# Designing a minibinder for a UPF0033 domain

How can a small helical protein cover an oily patch while accommodating the charges around it? That is the problem posed by this site on a UPF0033 domain-containing protein from Candidatus Lokiarchaeota.

Target: MSIENLLHYKNMVIRKIDIKGQLCPLTFVYTKLALEELNKDDLLEVELDFLPAIKNIPENCKRQGLAELVEVRELNKNRDIYELVLKKL

Starting binder: DEEELKILEKAKRKATKFYDEFEEIVDDDSDDEDKEEILKKAYEFQKQLESIYNEIQSKKFKDKKLKKFIRTMIDVFDEYIEEIIEALA

Predicted starting complex, target first:
């Protein structure tokens, strides 16, 4: 069962933001803004290309009780493009 | 609109510069004097962000997202300040 199908079953939303080209702390600022528009259990997909943010964003989310890291996706290793999947708490 | 963009870009550059210094100090397990100095800088920058936020409100800028972005950045810096304080404990 795909993540998309599970969300339809539970009436959850997936939102995506693209923060390629951004540096910390802006990577987290944009992520926090997006999370604040979501409801509990909604998913946020964060596309980024600043590698330190892969750890920084989940750590800040955990510290502030904003979200849990569900998955890290490697979209393009050669260009350092990754996607974080976060679940709104 | 051009004035709003200049305000936002200046705030972003200052935030990135502060974070580079903050990350170096916190991650390197630096002494208390360095941590106290970065704490002072964090409060000073946050005060600048509050001043910017108040100016945006008084001038009724069209881009409501600018005000929300600055408020969110202030909230993020609250957490950095708490992190530094914990590191000093």
């Amino acid at each position: 069962m795909s993540i998309e199908n599970l969300l339809h079953y539970k009436n959850m939303v997936i939102r995506k933001i693209d923060i390629k080209g951004q540096l910390c702390p802006l990577t987290f600022v944009y992520t926090k803004l997006a999370l604040e528009e979501l409801n509990k259990d909604d998913l946020l997909e964060v596309e980024l290309d600043f590698l330190p943010a892969i750890k920084n964003i989940p750590e800040n989310c955990k510290r502030q009780g904003l979200a849990e890291l569900v998955e890290v996706r490697e979209l393009n290793k050669n260009r350092d493009i990754y996607e974080l999947v976060l679940k709104k708490l | 609109d051009e004035e709003e963009l200049k305000i936002l870009e200046k705030a972003k550059r200052k935030a990135t510069k502060f974070y580079d210094e903050f990350e170096e100090i916190v991650d390197d397990d630096s002494d208390d004097e360095d941590k106290e100095e970065i704490l002072k800088k964090a409060y000073e920058f946050q005060k600048q962000l509050e001043s910017i936020y108040n100016e945006i409100q008084s001038k009724k800028f069209k881009d409501k997202k600018l005000k929300k972005f600055i408020r969110t950045m202030i909230d993020v810096f609250d957490e950095y300040i708490e992190e530094i304080i914990e590191a000093l404990a």

All structures and binding changes here are computed, not measured, and reflect how a model rates each variant's interface.

The 89-residue binder meets the target through helices 1 and 3. Every mutation is in the binder, and each design is compared with the best so far, the working design.

## Phenylalanine in place of Tyr19, methionine in place of Glu23

What follows from making helix 1 less polar?

Prediction: Computed binding goes up, and this becomes the working design. Phe19 keeps target Pro25 but gives up Cys24 and the hydrogen bond to Asn56; Met23 makes no lasting contact. Binder Lys65 now pairs with target Glu37, and binder Met73 reaches target Leu26 and Val29, which may outweigh the losses.

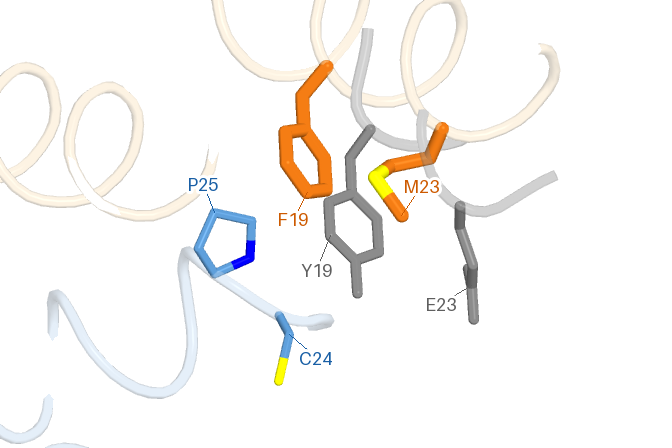
Phe19 and Met23 near target Cys24 and Pro25, with old side chains gray, new ones orange and target residues blue. Throughout, dashed lines are the polar contacts of just the one model drawn; the description keeps to bonds found in a majority of the models.

## Valine in place of Phe77, isoleucine in place of Tyr80

Can branched side chains replace two rings on helix 3?

Prediction: The modelled interaction gets weaker. Phe77 covers target Pro25 and Leu26, whereas valine reaches neither. Ile80 only grazes Pro25 and cannot make tyrosine's hydrogen bond to target Asn60. Both replacements seem too short.

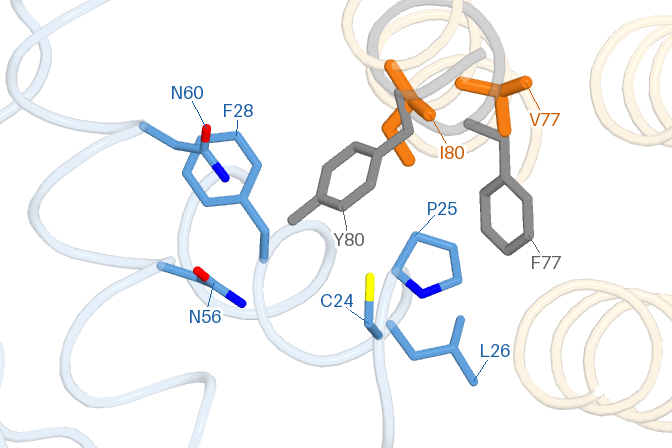
Val77 and Ile80 with target Pro25, Leu26 and Asn60.

## Arginine in place of Lys35, leucine in place of Phe69

What happens when charge and hydrophobicity are conserved?

Prediction: Predicted affinity falls sharply. Position 35, on helix 2, stays off the interface. Phe69, on helix 3, spans target Val29, Tyr30 and Leu33, but leucine misses Val29, perhaps leaving a gap.

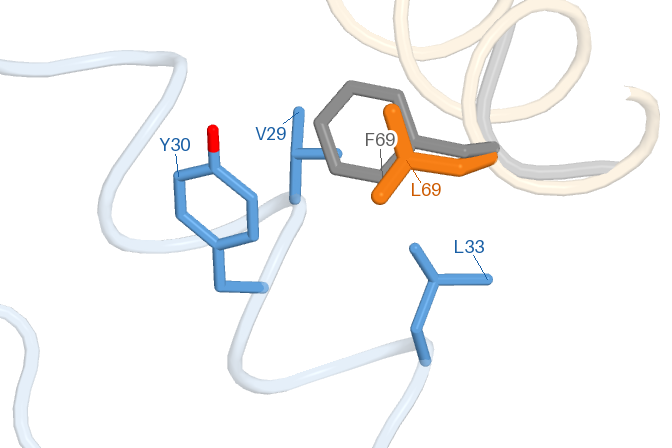
Leu69 with target Val29, Tyr30 and Leu33.

## Methionine in place of Lys65, isoleucine in place of Phe69

How does helix 3 fare with two aliphatic replacements?

Prediction: Computed binding drops steeply, and the model cannot place the binder reliably. Losing Lys65's salt bridge to target Glu37, the ring at 69, or both could be responsible.

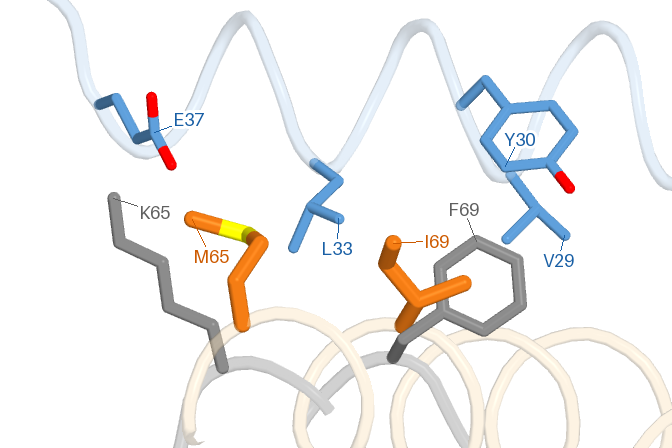
Met65 and Ile69 with target Val29, Tyr30, Leu33 and Glu37.

## Lysine in place of Glu24, isoleucine in place of Met73, leucine in place of Glu83

What comes of removing two acids and branching position 73?

Prediction: The combination is computed to be strongly unfavorable. Ile73 retains target Leu26 and Val29, but Leu83 exchanges a salt bridge to target Arg63 for a glancing touch. Binder Lys65's salt bridge also goes. Lys24 makes no steady contact, so any effect is probably indirect.

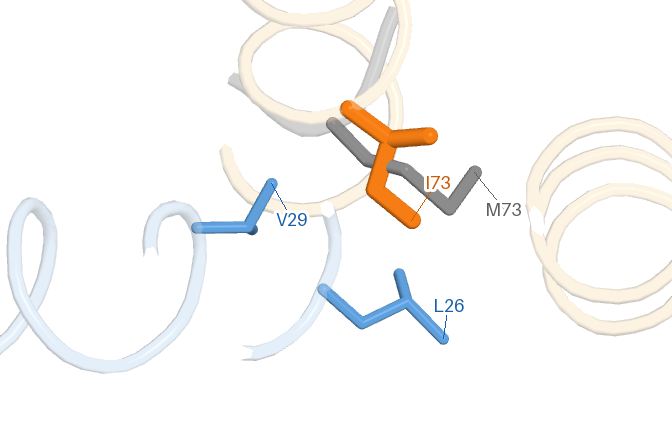
Ile73 with target Leu26 and Val29.

## Serine in place of Thr72, phenylalanine in place of Tyr80, aspartate in place of Glu83

What if three side chains each lose one small group?

Prediction: The modelled interaction gets much weaker, with no dependable pose. The mutations remove a methyl from a residue lying against target Lys32 and Leu33, delete the hydroxyl that bonds to Asn60, and shorten the acid facing Arg63. Their effects cannot be separated.

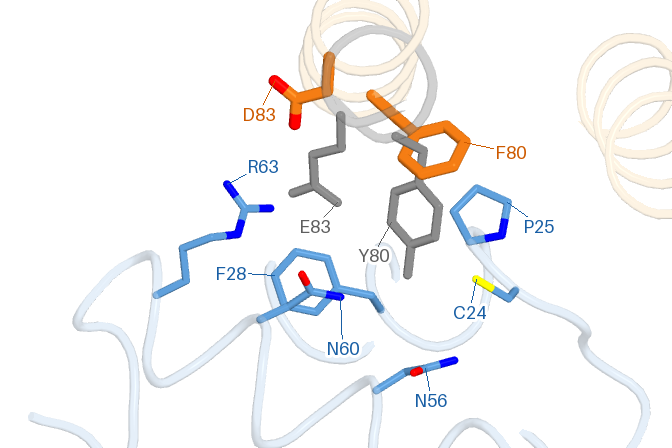
Phe80 and Asp83 with target Pro25, Asn60 and Arg63.

## Threonine in place of Lys12, serine in place of Phe69

Do small hydroxyl-bearing residues suit these positions?

Prediction: This design is far inferior by the score, and its placement is uncertain. Threonine probably lacks the reach of Lys12, which lies on target Leu26 and hydrogen-bonds to Tyr30. Serine offers little of Phe69's nonpolar surface.

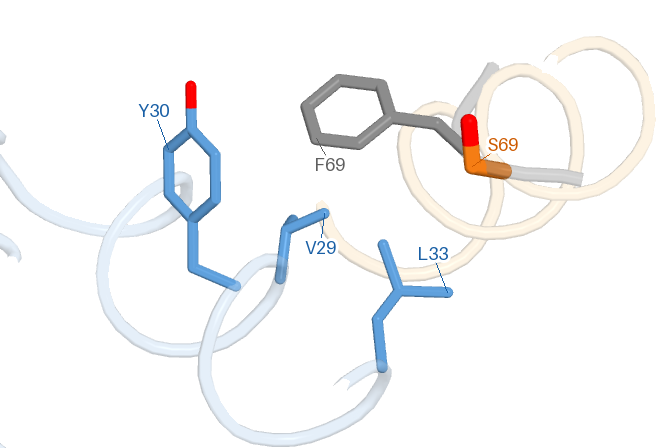
Ser69 with target Val29, Tyr30 and Leu33.

## Methionine in place of Thr16, phenylalanine in place of Met73, threonine in place of Glu79

What does extra bulk do alongside a shorter residue at 79?

Prediction: Predicted affinity falls a long way. Met16, like threonine, just brushes target Leu26. Phe73 trades target Val29 for Pro25, and Thr79 loses the hydrogen bond to Gln64. Binder Lys12 and Lys65 also lose their partners, suggesting a shifted fit.

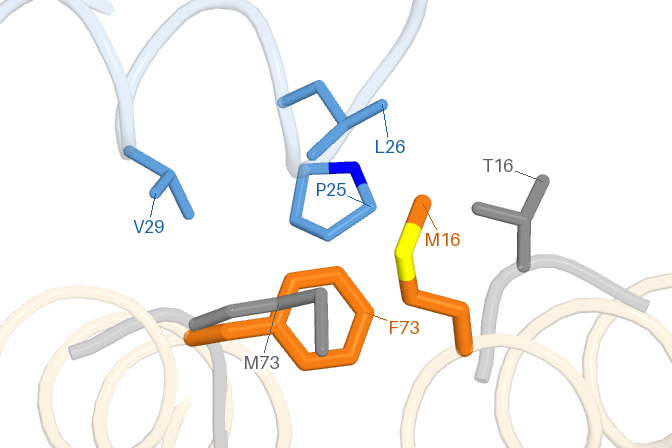
Met16 and Phe73 with target Pro25, Leu26 and Val29.

## Tyrosine in place of Phe19, isoleucine in place of Met73, leucine in place of Glu83

How do Ile73 and Leu83 fare with tyrosine restored?

Prediction: Predicted affinity rises, and all three mutations enter the working design. Tyr19 stays on target Pro25, Ile73 skims Val29, and Leu83 packs against Arg63 instead of pairing with its charge. Binder Glu79 gains a salt bridge to target Lys32, and binder Tyr80 reaches target Phe28. The earlier setback with Ile73 and Leu83 therefore seems to depend on Lys24, Phe19 or both.

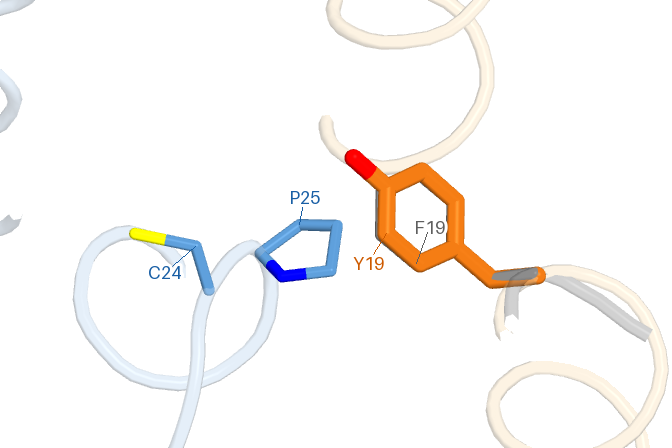
Tyr19 with target Cys24 and Pro25.

## Arginine in place of Lys68, leucine in place of Phe69, isoleucine in place of Leu83

How does a larger cation work beside a smaller hydrophobe?

Prediction: Computed binding goes down markedly. Arg68 pairs with target Glu37 as well as Glu36, and Ile83 keeps Arg63, but Leu69 misses Val29. The added salt bridge apparently cannot offset this and the loss of polar contacts from binder Lys12 and Glu79.

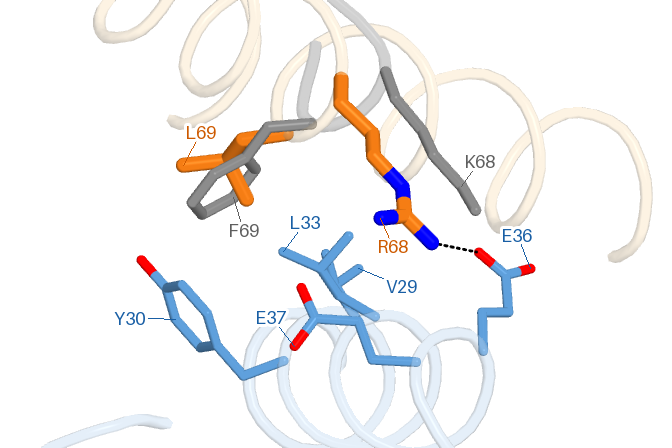
Arg68 and Leu69 with target Val29, Tyr30, Leu33, Glu36 and Glu37.

## Phenylalanine in place of Tyr19, leucine in place of Phe69, aspartate in place of Glu79

What results from trimming residues on both helices?

Prediction: The outcome is computed to be highly unfavorable. Phe19 keeps target Pro25, but Leu69 loses Val29. Asp79, one carbon shorter than glutamate, forfeits the salt bridge to target Lys32 and scarcely reaches Gln64.

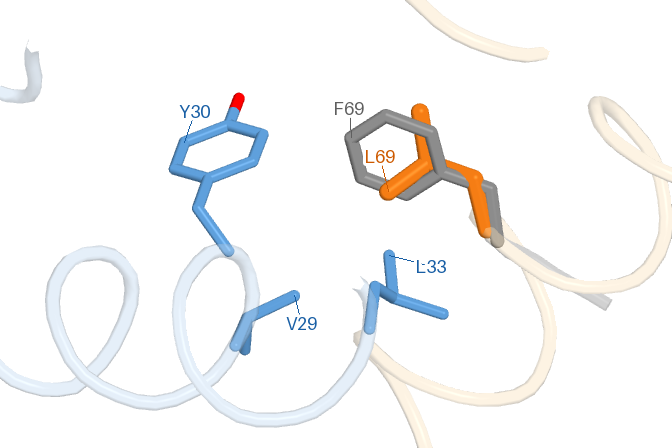
Leu69 with target Val29, Tyr30 and Leu33.

## Phenylalanine in place of Tyr19, alanine in place of Tyr53

What do these tyrosines on helices 1 and 2 contribute?

Prediction: The modelled interaction weakens greatly. Phe19 still covers target Pro25, and position 53 has no steady target contact, yet binder Glu79 loses both polar partners. Tyr53 may support the binder's fold, though it is not tested alone.

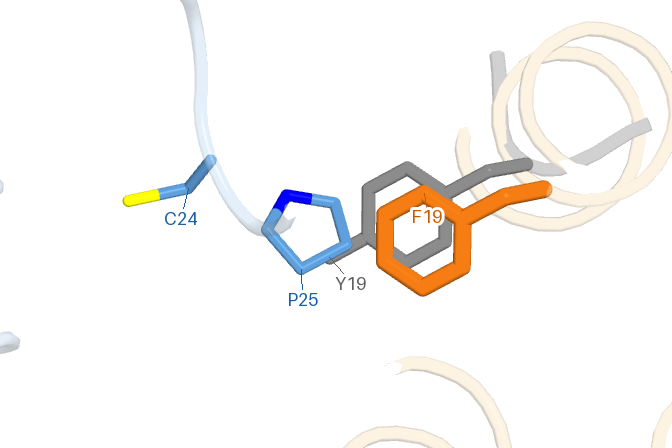
Phe19 with target Cys24 and Pro25.

## Leucine in place of Phe69, aspartate in place of Glu79

How does this pair behave with Tyr19 retained?

Prediction: Predicted affinity falls substantially. Asp79 pairs with target Arg63 instead of Lys32 and Gln64, while Leu69 again misses Val29. Keeping a salt bridge seems insufficient when packing is lost.

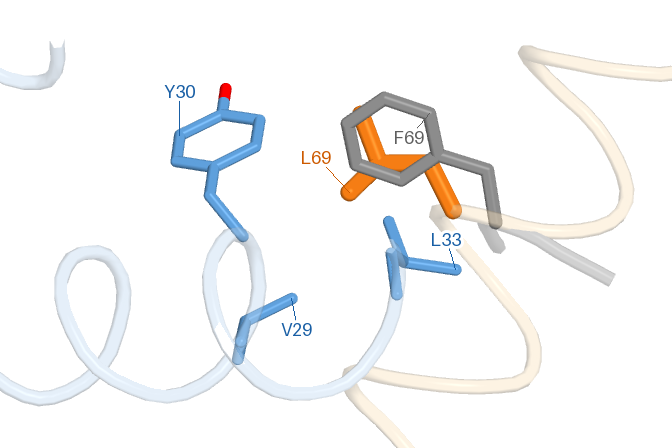
Leu69 with target Val29, Tyr30 and Leu33.

## Lysine in place of Tyr43, alanine in place of Ile70

What follows from replacing bulky residues on helices 2 and 3?

Prediction: The design is inferior by the score. Neither position steadily touches the target, before or after, so contacts do not explain this. Looser packing within the binder is one possibility.

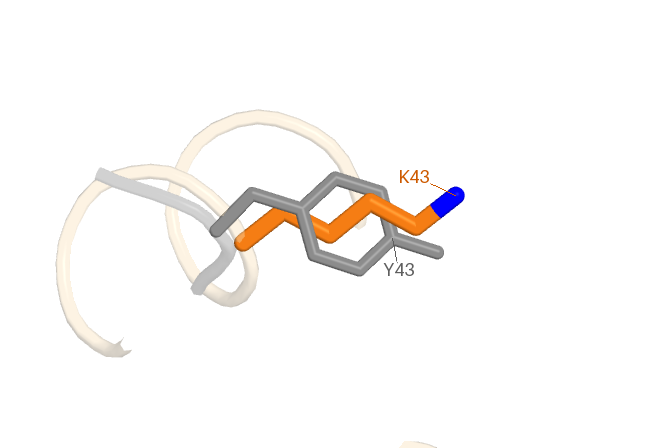
Lys43, with no target residue close enough to draw.

## Phenylalanine in place of Tyr19, leucine in place of Phe69

How does this pair behave with Glu79 retained?

Prediction: Computed binding goes far down. Phe19 adds target Cys24, but Leu69 keeps only Leu33, and binder Tyr80 slips off target Cys24 and Phe28. Leucine is the likelier cause, since Phe19 appears in an earlier improvement.

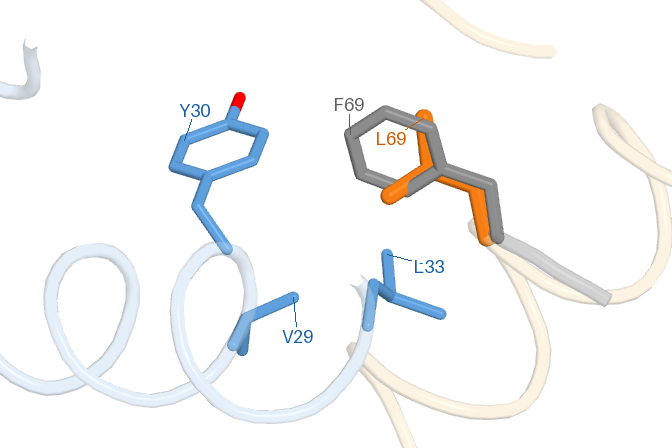
Leu69 with target Val29, Tyr30 and Leu33.

## Leucine in place of Phe69, asparagine in place of Tyr80

Can an aliphatic chain and an amide replace these rings?

Prediction: The modelled interaction becomes far weaker. Tyr80 covers target Cys24, Pro25 and Phe28 and bonds to Asn60; asparagine, although polar, merely grazes Pro25. Leu69 loses target Val29, and new contacts there from binder Thr72 and Ile73 do not appear to compensate.

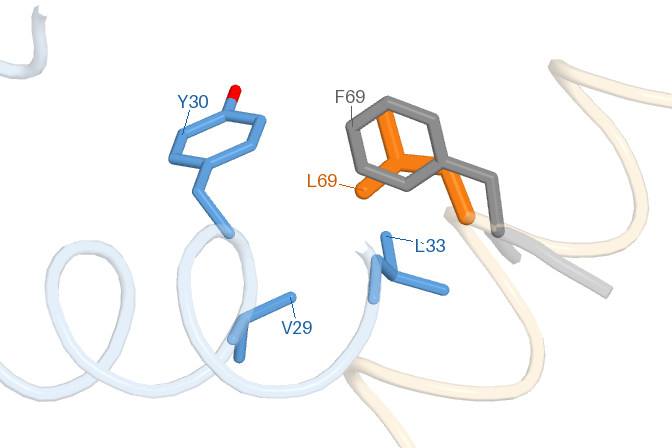
Leu69 with target Val29, Tyr30 and Leu33.

## Tyrosine in place of Ala11, lysine in place of Glu21

What do a new ring and a reversed charge do on helix 1?

Prediction: Predicted affinity falls steeply. Neither position makes steady target contact, leaving the cause unclear. Binder Phe77 loses target Leu26 and binder Tyr80 loses target Cys24 and Phe28, hinting at an indirect shift.

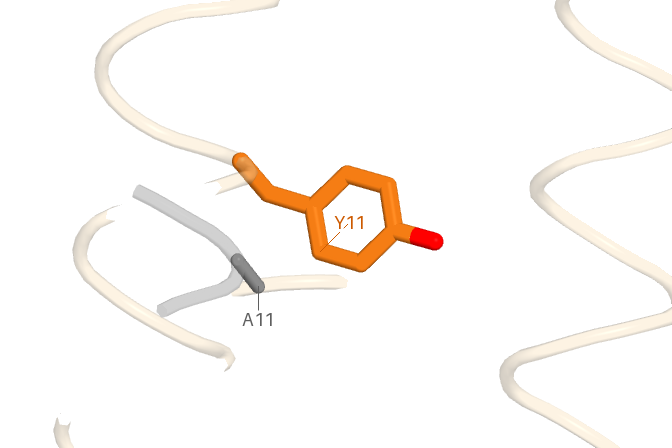
Tyr11, with no target residue close enough to draw.

## Phenylalanine in place of Tyr19, leucine in place of Thr72, methionine in place of Tyr80

What if three hydroxyl-bearing residues become nonpolar?

Prediction: The change is computed to be very unfavorable, and no reliable pose emerges. Leucine may crowd target Lys32 and Leu33, while methionine supplies neither Tyr80's ring nor its hydrogen bond to target Asn60.

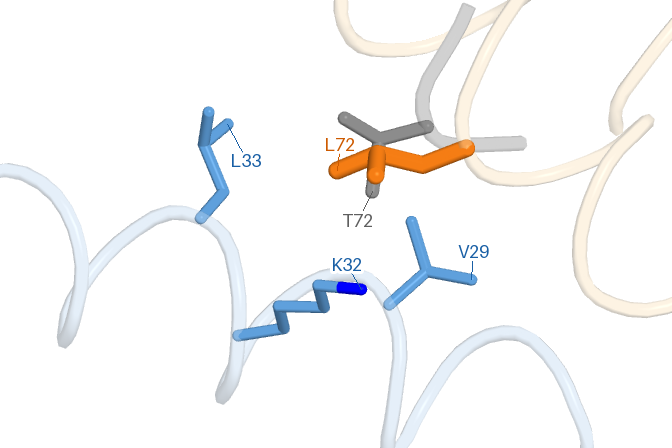
Leu72 with target Val29, Lys32 and Leu33.

## Arginine in place of Lys12, leucine in place of Glu79

What comes of enlarging one charged residue and neutralizing another?

Prediction: Computed binding goes down heavily. Arg12 loses target Leu26 and Tyr30 despite keeping its charge. Leu79 packs against target Phe28 and Asn60, probably a poor exchange for glutamate's bonds to Lys32 and Gln64.

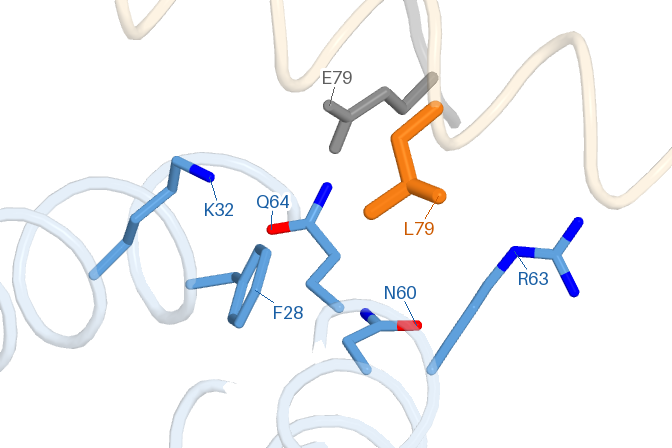
Leu79 with target Phe28, Lys32, Asn60, Arg63 and Gln64.

## What this target wants

The best design carries Met23, Ile73 and Leu83, with Tyr19 restored. It is far superior to the start by the score, and its predicted interface is confident.

Final binder: DEEELKILEKAKRKATKFYDEFMEIVDDDSDDEDKEEILKKAYEFQKQLESIYNEIQSKKFKDKKLKKFIRTIIDVFDEYIELIIEALA

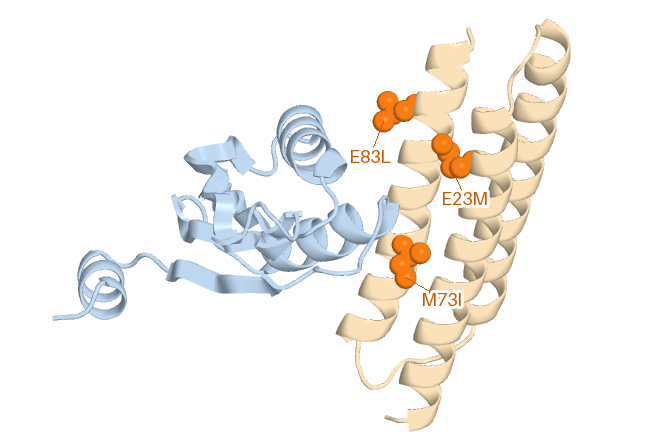
The final complex, with the target pale blue, the binder pale orange and side chains that differ from the start as orange spheres.

The predictions favor an aromatic core on helix 3: Phe69 over target Val29, Tyr30 and Leu33; Phe77 over target Pro25, Leu26 and Val29; and Tyr80 over target Cys24, Pro25 and Phe28, bonding to Asn60. Compact Thr72 and Val76 fill in between, while binder Tyr19 covers target Pro25 and binder Leu83 rests on target Arg63.

Around that core they favor long charged side chains: binder Lys12 for target Tyr30, Lys65 for Glu37, Lys68 for Glu36, and Glu79 for Lys32 and Gln64.

They disfavor replacing the helix 3 rings, especially Phe69, shortening or neutralizing Glu79, and assuming that residues outside the interface are free to change. Because every design combines mutations, these preferences are inferred from patterns, not isolated effects.